# Designing a minibinder against a Kroppenstedtia acyl carrier protein

The target was an acyl carrier protein from Kroppenstedtia, or possibly one domain of it. The binding site combined a largely hydrophobic helical surface with the loops on either side.

Target sequence: MTKEKVKQMFIDCFELSMTKDELKDDVALFGPNSPFGLDSMDILKFITIIKDEFQINLGSIRTDTFSTVNQITQTIEEHQGAPAQNS

Starting binder, 90 residues in three helices: SEEEEMGRRMRRMLEKMRRVYEENAEEEGDELRRLYEEYGGEMQEMREEFLRILERPRSEESERELRRIREGAHDYALAFVELYVRLKNN

This is the structural model for those sequences.
């Protein structure tokens, strides 16, 4: 769903040779610890893709907003007004 | 070397900042120009210092300073991104 979409979009955006199943939810995507060699400026490219796909305005971002797939997915869901549901 | 690769990454981050500025300057005006001059200028100074330290004999202190600049460059790029996103939403 949203998380799987985010993974596929990330892989496609940066032309990575991997599948979304191989992309860990908590791996650093950008910055000095990125295993993909992506720096913080690459975040801007991905923000544009996210905004267009999900029709959201991300407002401001914090140091950890784009740190991992989990954080990005959570941010998208918060902007869509679809908070986590109880069972 | 890893340090030479870091020098190239800092140059690429600067190039990306310049592109953001050039592509959006007409829409965003003087606020984006000030942001780019401040953050791009500081990144350029960090890169120049990084390259100067690379020309010196290696020591524990120079290795520590190279790591500090590397981390600082990434932090500065992230700060630019945060401020640019905020600017675009005004």

Target M41, I43 and L44 formed the middle of the site. On one flank lay G31, P32, N33 and the acidic D39 and D42; on the other, K51 and the loop from N57 to T63. All structures and binding effects here were computed, not measured.

Each variant was made from, and compared with, the best design so far, called the template. Replacements always refer to the binder.

## 1. V81N and V85I

In helix 3, V81 rested against target M41, I43 and L44, while V85 only grazed target L44, I47 and G59. The double mutant was predicted to bind about as well as the template, which was retained.

N81 hydrogen-bonded to the backbone of target S40 and touched L44 and T63, while I85 met target L44 and G59. These gains may have offset the lost hydrophobic contacts.

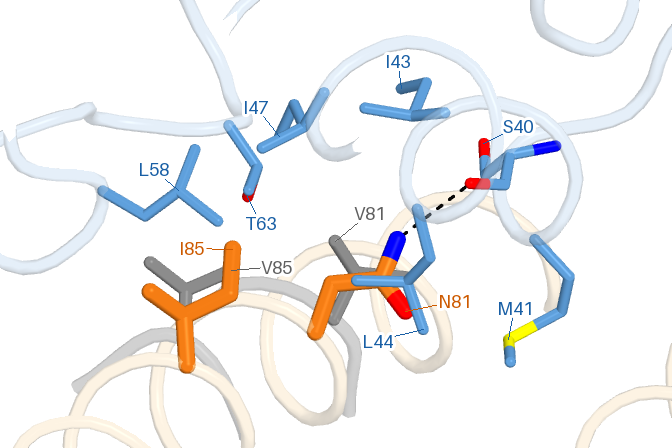
V81N and V85I near target S40, M41, L44 and T63, with old side chains gray, new ones orange and target residues blue. Only one of the repeated predictions is pictured each time, with dashes for its possible hydrogen bonds; only those that persist from model to model count as bonds in the text.

## 2. M17A, Y84F and N89D

M17 in helix 1 touched target M41. In helix 3, Y84 touched target L44, and N89 hydrogen-bonded to target N57 and the G59 backbone. The replacements left the predicted hold far looser and were dropped.

A17 scarcely reached target M41, whereas F84 kept its contact and D89 bonded to the backbone of target L58 and G59. Poorer burial of M41 was a plausible cause, though this variant could not separate the three effects.

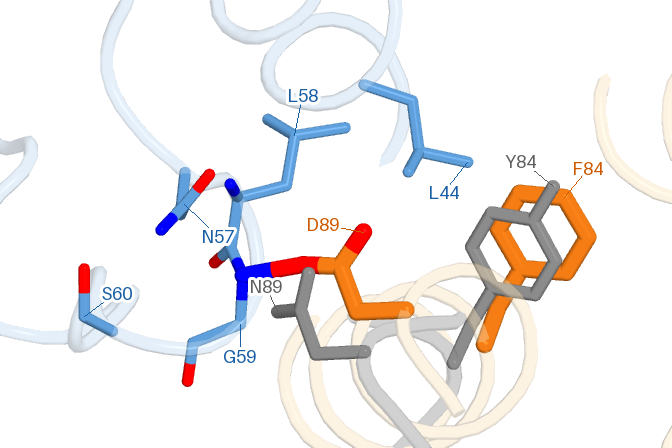
N89D and Y84F beside target L44, N57, L58 and G59.

## 3. M17L

M17, lying against target M41, was next replaced alone. All told, the variant was predicted to bind more strongly, and it became the template.

L17 touched the same methionine, so no new partner explained the gain. Leucine has similar bulk with less flexibility, and may have filled the space at a lower entropic cost.

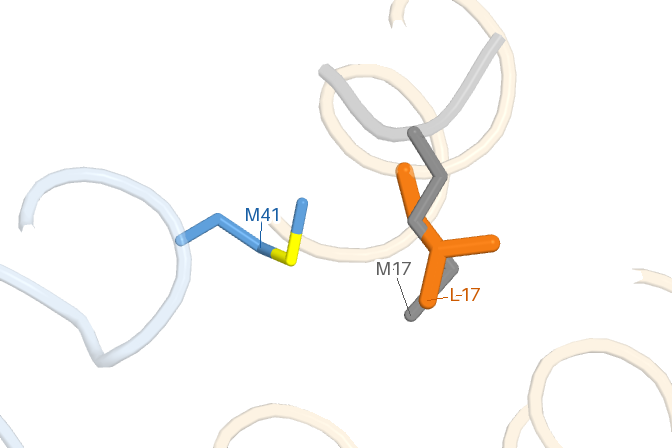
M17L next to target M41.

## 4. F50Y and R70Y

F50 in helix 2 had no consistent contact with the target. R70 in helix 3 leaned on target P32 and hydrogen-bonded to its backbone. Predicted affinity improved over the template, and both replacements were carried forward.

Y70 stayed against P32 without the hydrogen bond, while binder R67 now bonded to the P32 backbone and to target N33. Aromatic rings stack well on proline, which may have helped. Y50 remained off the interface, but a contribution through the fold could not be excluded.

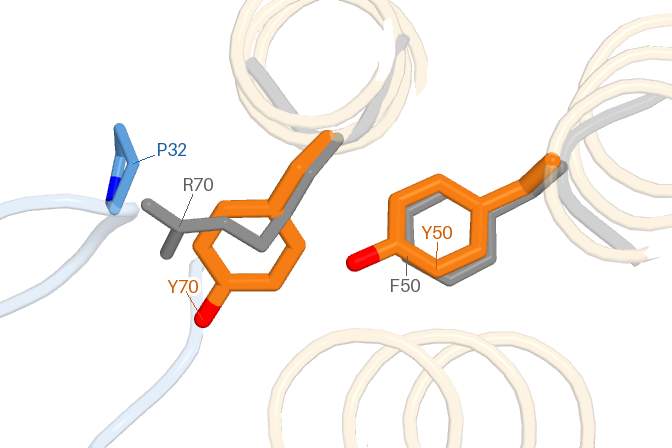
R70Y and F50Y, with target P32.

## 5. M13G and V81F

M13 in helix 1 contacted target D39 and M41, and V81 sat on target M41, I43 and L44. This pair was flagged for a large predicted loss of affinity and was discarded.

The binder could not be placed reliably, so its new contacts were unknown. Glycine removes a side chain and tends to destabilize helices, and phenylalanine may have crowded the center of the site.

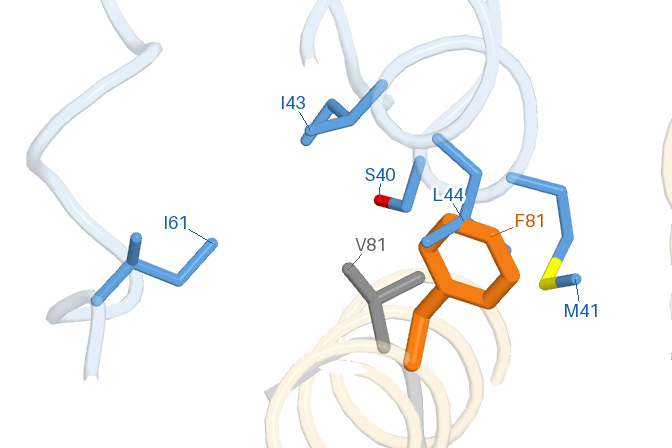
V81F laid onto the earlier design's pose, among target S40, M41, I43, L44 and I61.

## 6. Y84F

Y84 in helix 3 lay against target L44. The mutant was expected to bind much as the template did, so tyrosine stayed.

F84 kept the contact, suggesting that the hydroxyl mattered little and that the other replacements drove the loss in variant 2. Binder R67 lost its bond to the target P32 backbone at no evident cost.

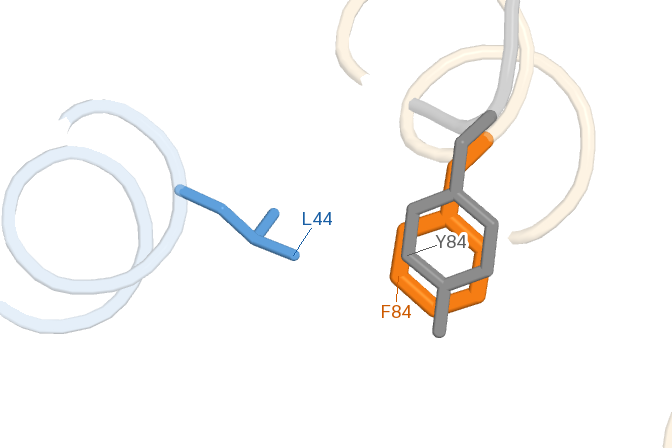
Y84F against target L44.

## 7. E28G, L32F and D75A

E28, L32 and D75 sat in helices 1, 2 and 3 respectively, and none consistently touched the target. Replacing them left the modelled hold looser, and the template stood.

The new residues also stayed off the target, so contacts did not explain the decline. A helical glycine or a bulkier residue at 32 might have disturbed the binder's fold.

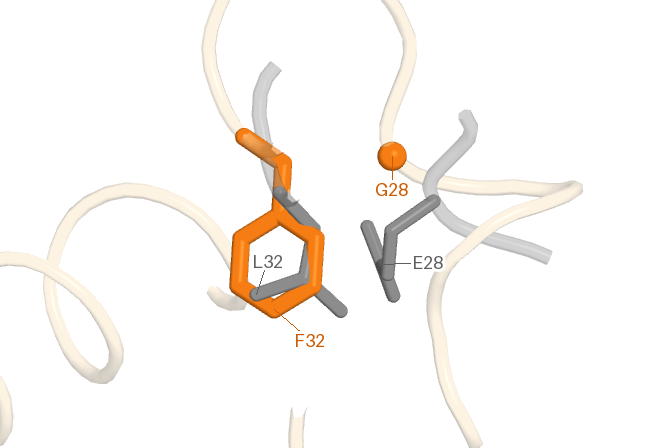
E28G and L32F, with no target residue near enough to show.

## 8. L17V and H74Y

L17 touched target M41. H74 in helix 3 nestled against target G31, P32 and D39 and made a backbone hydrogen bond with S40. Overall, the variant was predicted to bind far more weakly and was not kept.

V17 and Y74 retained those partners, but binder R67 and N89 lost their bonds to the backbone of target P32 and G59, respectively. The larger ring may have shifted the binder, or the shorter, β-branched valine may have fitted M41 poorly.

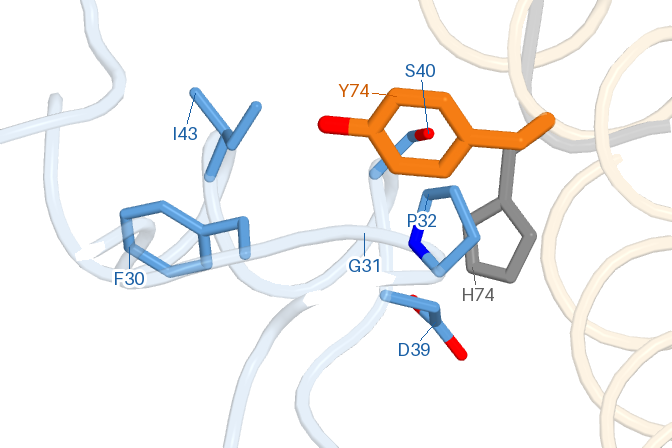
H74Y among target G31, P32, D39 and S40.

## 9. H74T, V81I and R86K

Along helix 3, H74 met target G31, P32, D39 and S40, V81 covered the central hydrophobic patch, and R86 brushed target G59 and S60. Computed affinity declined steeply from the template, which remained in place.

T74 reached only target P32, I81 exchanged target I43 for T63, and binder R67 lost its hydrogen bonds to the target. New bonds from binder E82 to target T63 evidently did not compensate. Threonine may have been too small to stand in for histidine, although its effect was not isolated.

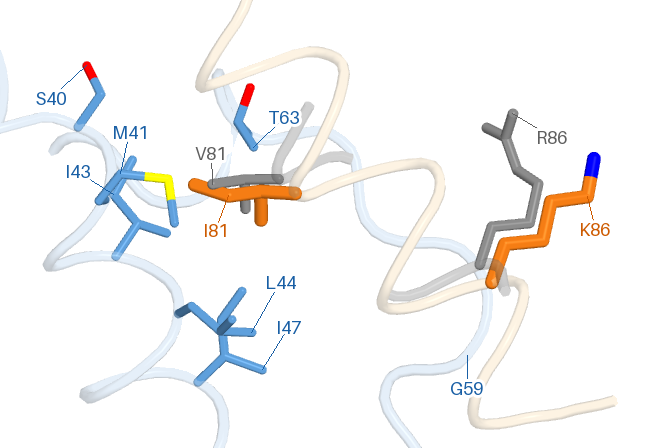
V81I and R86K near target M41, I43, L44, G59 and T63.

## 10. R9W, Y70E and E82F

R9 in helix 1 skimmed target G37. In helix 3, Y70 rested on target P32, and E82 lightly touched target I61 and T63. The prediction flagged a large affinity loss, and none of the three was adopted.

W9 spread over target G31, P32 and D39, E70 stayed by P32, and F82 met target I61, R62 and T63. However, binder H74 lost target D39, and binder R67 and E71 lost their links to P32. Tryptophan may have intruded on an already well-fitted region, and glutamate was probably a poorer partner for proline.

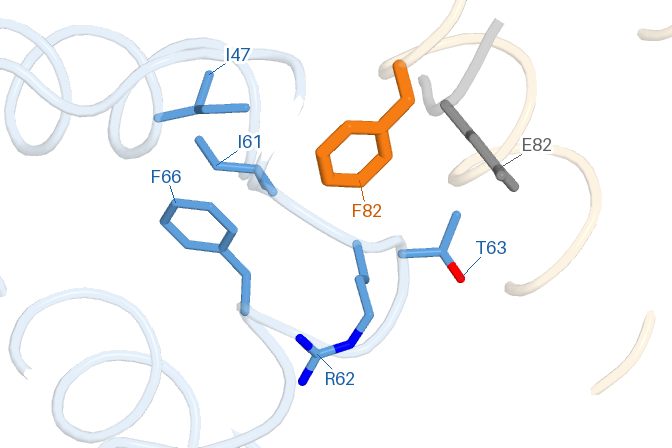
E82F beside target I61, R62 and T63.

## 11. H74W and L78Y

H74 sat against target G31, P32, D39 and S40. L78, one helical turn along, touched target S40 and T63. The mutant was predicted to bind far less avidly than the template and was set aside.

No trustworthy model of the complex emerged. Two enlarged side chains on the same face may have held helix 3 away from the target.

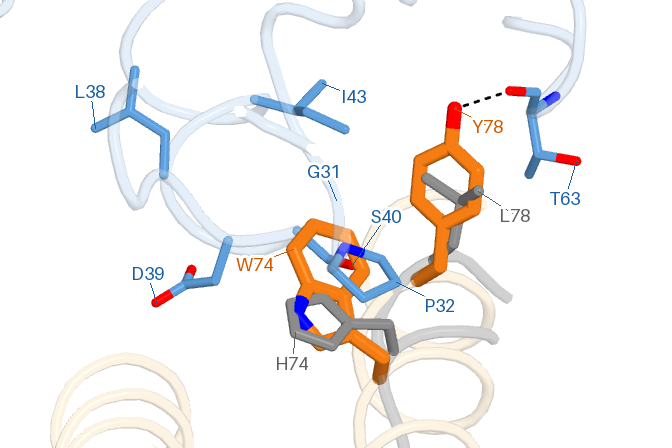
H74W and L78Y near target G31, P32, D39, S40 and T63.

## 12. E82I, R86A and N89D

Toward the end of helix 3, E82 had glancing contact with target I61 and T63, as did R86 with target G59 and S60. N89 touched G59 and bonded to its backbone. The replacements left the predicted hold tighter, and all three entered the template.

I82 settled against target I61 and T63, while A86 remained marginal. D89 kept the G59 bond, touched target N57 and formed a salt bridge with target K51. Both the hydrophobic contact and the charge pairing could have helped, as could removing an arginine from the end of the helix near K51.

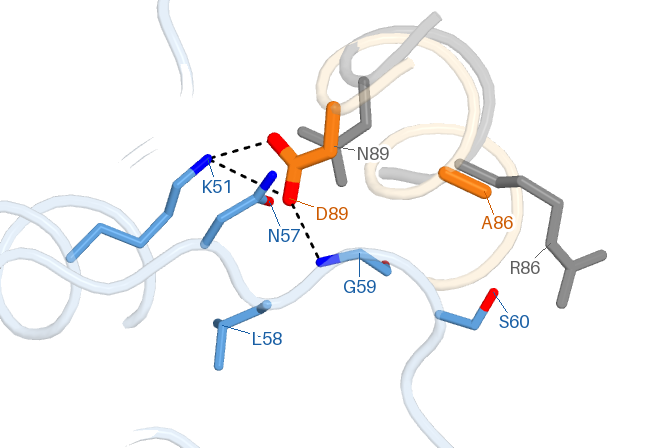
N89D and R86A by target K51, N57, G59 and S60.

## 13. Y76K

Y76 belonged to helix 3 but had no lasting contact with the target. On balance, the variant was predicted to bind no differently, and the template was unchanged.

K76 did not engage the target either, which probably explained the tolerance for such different chemistry.

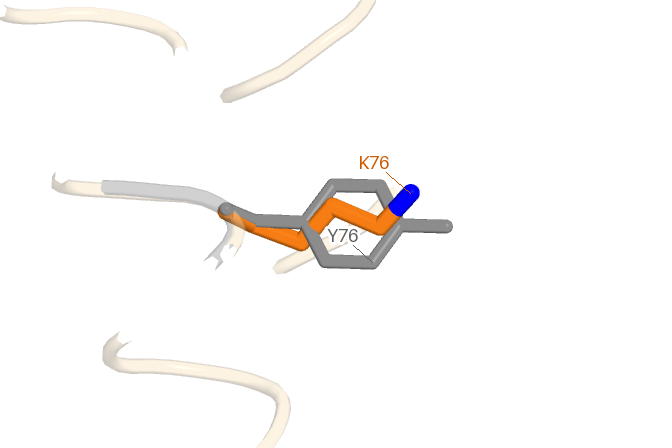
Y76K, with no target residue within drawing range.

## 14. K16R

K16 in helix 1 formed salt bridges with target D39 and D42 and lay along M41. Predicted affinity fell below the template's, so lysine was retained.

R16 preserved the salt bridges and pressed against target M41 and D42, but binder F80 lost its contact with M41. The broader guanidinium group may have disturbed packing around that methionine despite carrying the same charge.

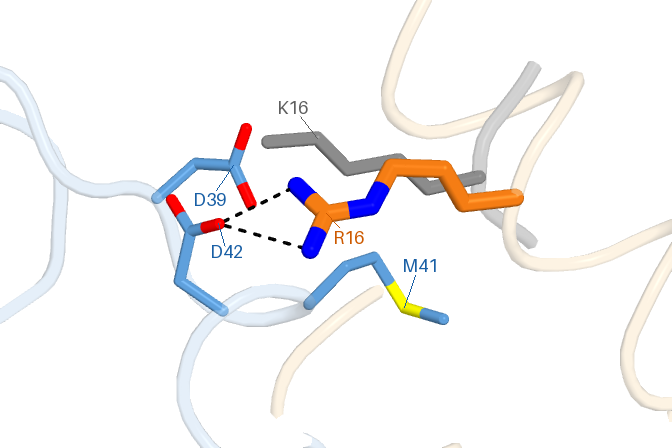
K16R with target D39, M41 and D42.

## 15. L78R and D89Y

In helix 3, L78 touched target T63, while D89 paired with target K51, touched N57 and bonded to the G59 backbone. The calculation pointed to a large loss of affinity, and the pair was rejected.

R78 reached target I43 and bonded to the T63 backbone. Y89 lay against target K51 and L58, without the salt bridge or backbone bond. Losing those interactions, bringing a charge up to hydrophobic I43, or both could have been responsible.

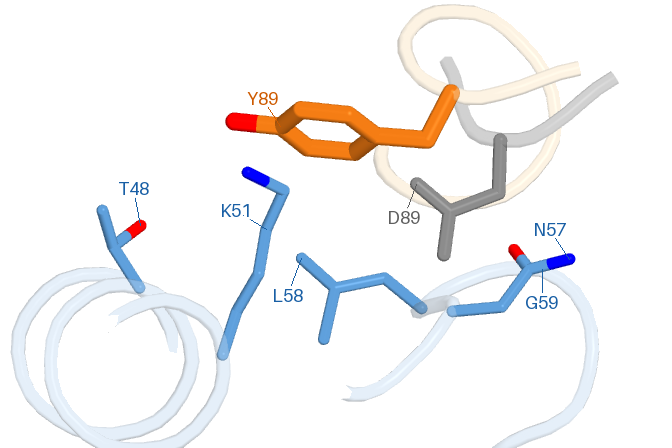
D89Y near target K51, N57, L58 and G59.

## 16. L14I, I53V and Y76K

L14, I53 and Y76, in helices 1, 2 and 3, had no regular target partners. The mutant was expected to bind about as avidly as the template and was not taken forward.

The new side chains likewise stayed clear of the target. The fold apparently accommodated two conservative changes alongside the already tolerated Y76K.

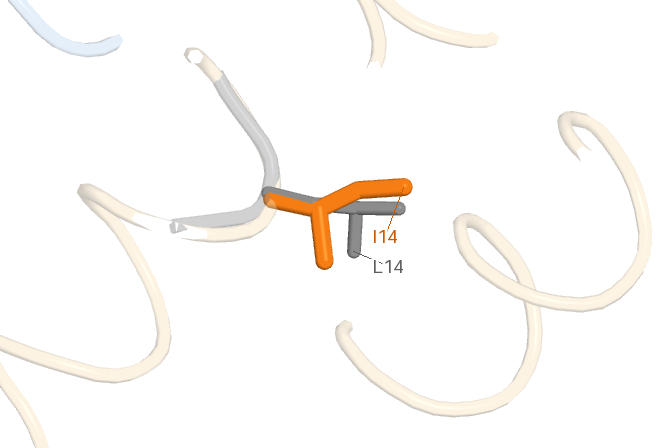
L14I, with no target residue close enough to appear.

## 17. S59T and L83G

Neither binder S59, in a loop, nor L83, in helix 3, made persistent contact with the target. The replacements left the predicted hold about as it was, and the template was kept.

T59 and G83 gained no target partners. Even a helical glycine seemed tolerable at this position off the interface.

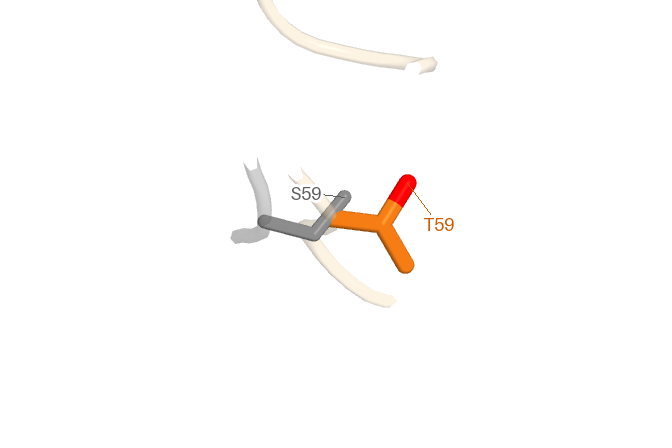
S59T, with no target residue nearby to draw.

## The final design and what the target favors

The best design was variant 12, carrying M17L, F50Y, R70Y, E82I, R86A and N89D. It was predicted to bind far better than the starting binder, with a confidently modelled interface.

Final sequence: SEEEEMGRRMRRMLEKLRRVYEENAEEEGDELRRLYEEYGGEMQEMREEYLRILERPRSEESERELRRIYEGAHDYALAFVILYVALKDN

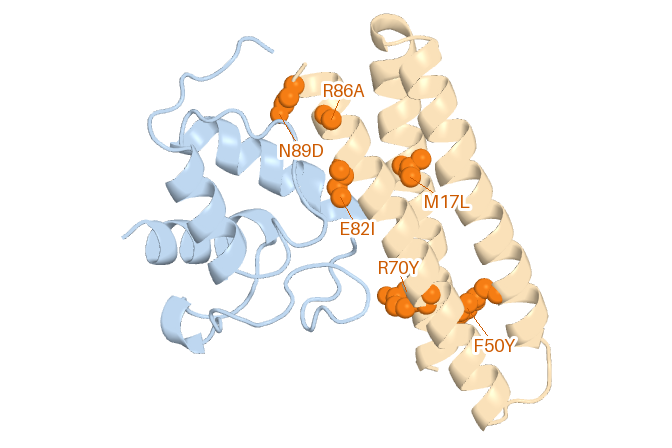
The final complex, with the target pale blue, the binder pale orange and side chains that differ from the start as orange spheres.

The predictions favored a snug hydrophobic enclosure for target M41, built from binder M13, L17, A77, F80 and V81. Leucine at 17 was the only gain traced to a single replacement. Beside it, lysine at 16 suited target D39 and D42 better than arginine, and either tyrosine or phenylalanine at 84 served against target L44.

Around target P32, the favored arrangement was histidine at binder 74, tyrosine at 70 and a hydrogen-bonding arginine at 67. On the opposite flank, it was aliphatic side chains at binder 78 and 82 against the target I61–T63 stretch, plus aspartate at 89 facing target K51.

The predictions argued against shrinking binder positions 13 and 17, replacing H74, or introducing large aromatics at 9, 78, 81, 82 or 89. Glutamate at 70 and arginine at 78 were also suspect, although all these warnings came from combined replacements. Overall, the models favored closely fitting, medium-sized hydrophobic side chains in the center, with complementary charges at the edges.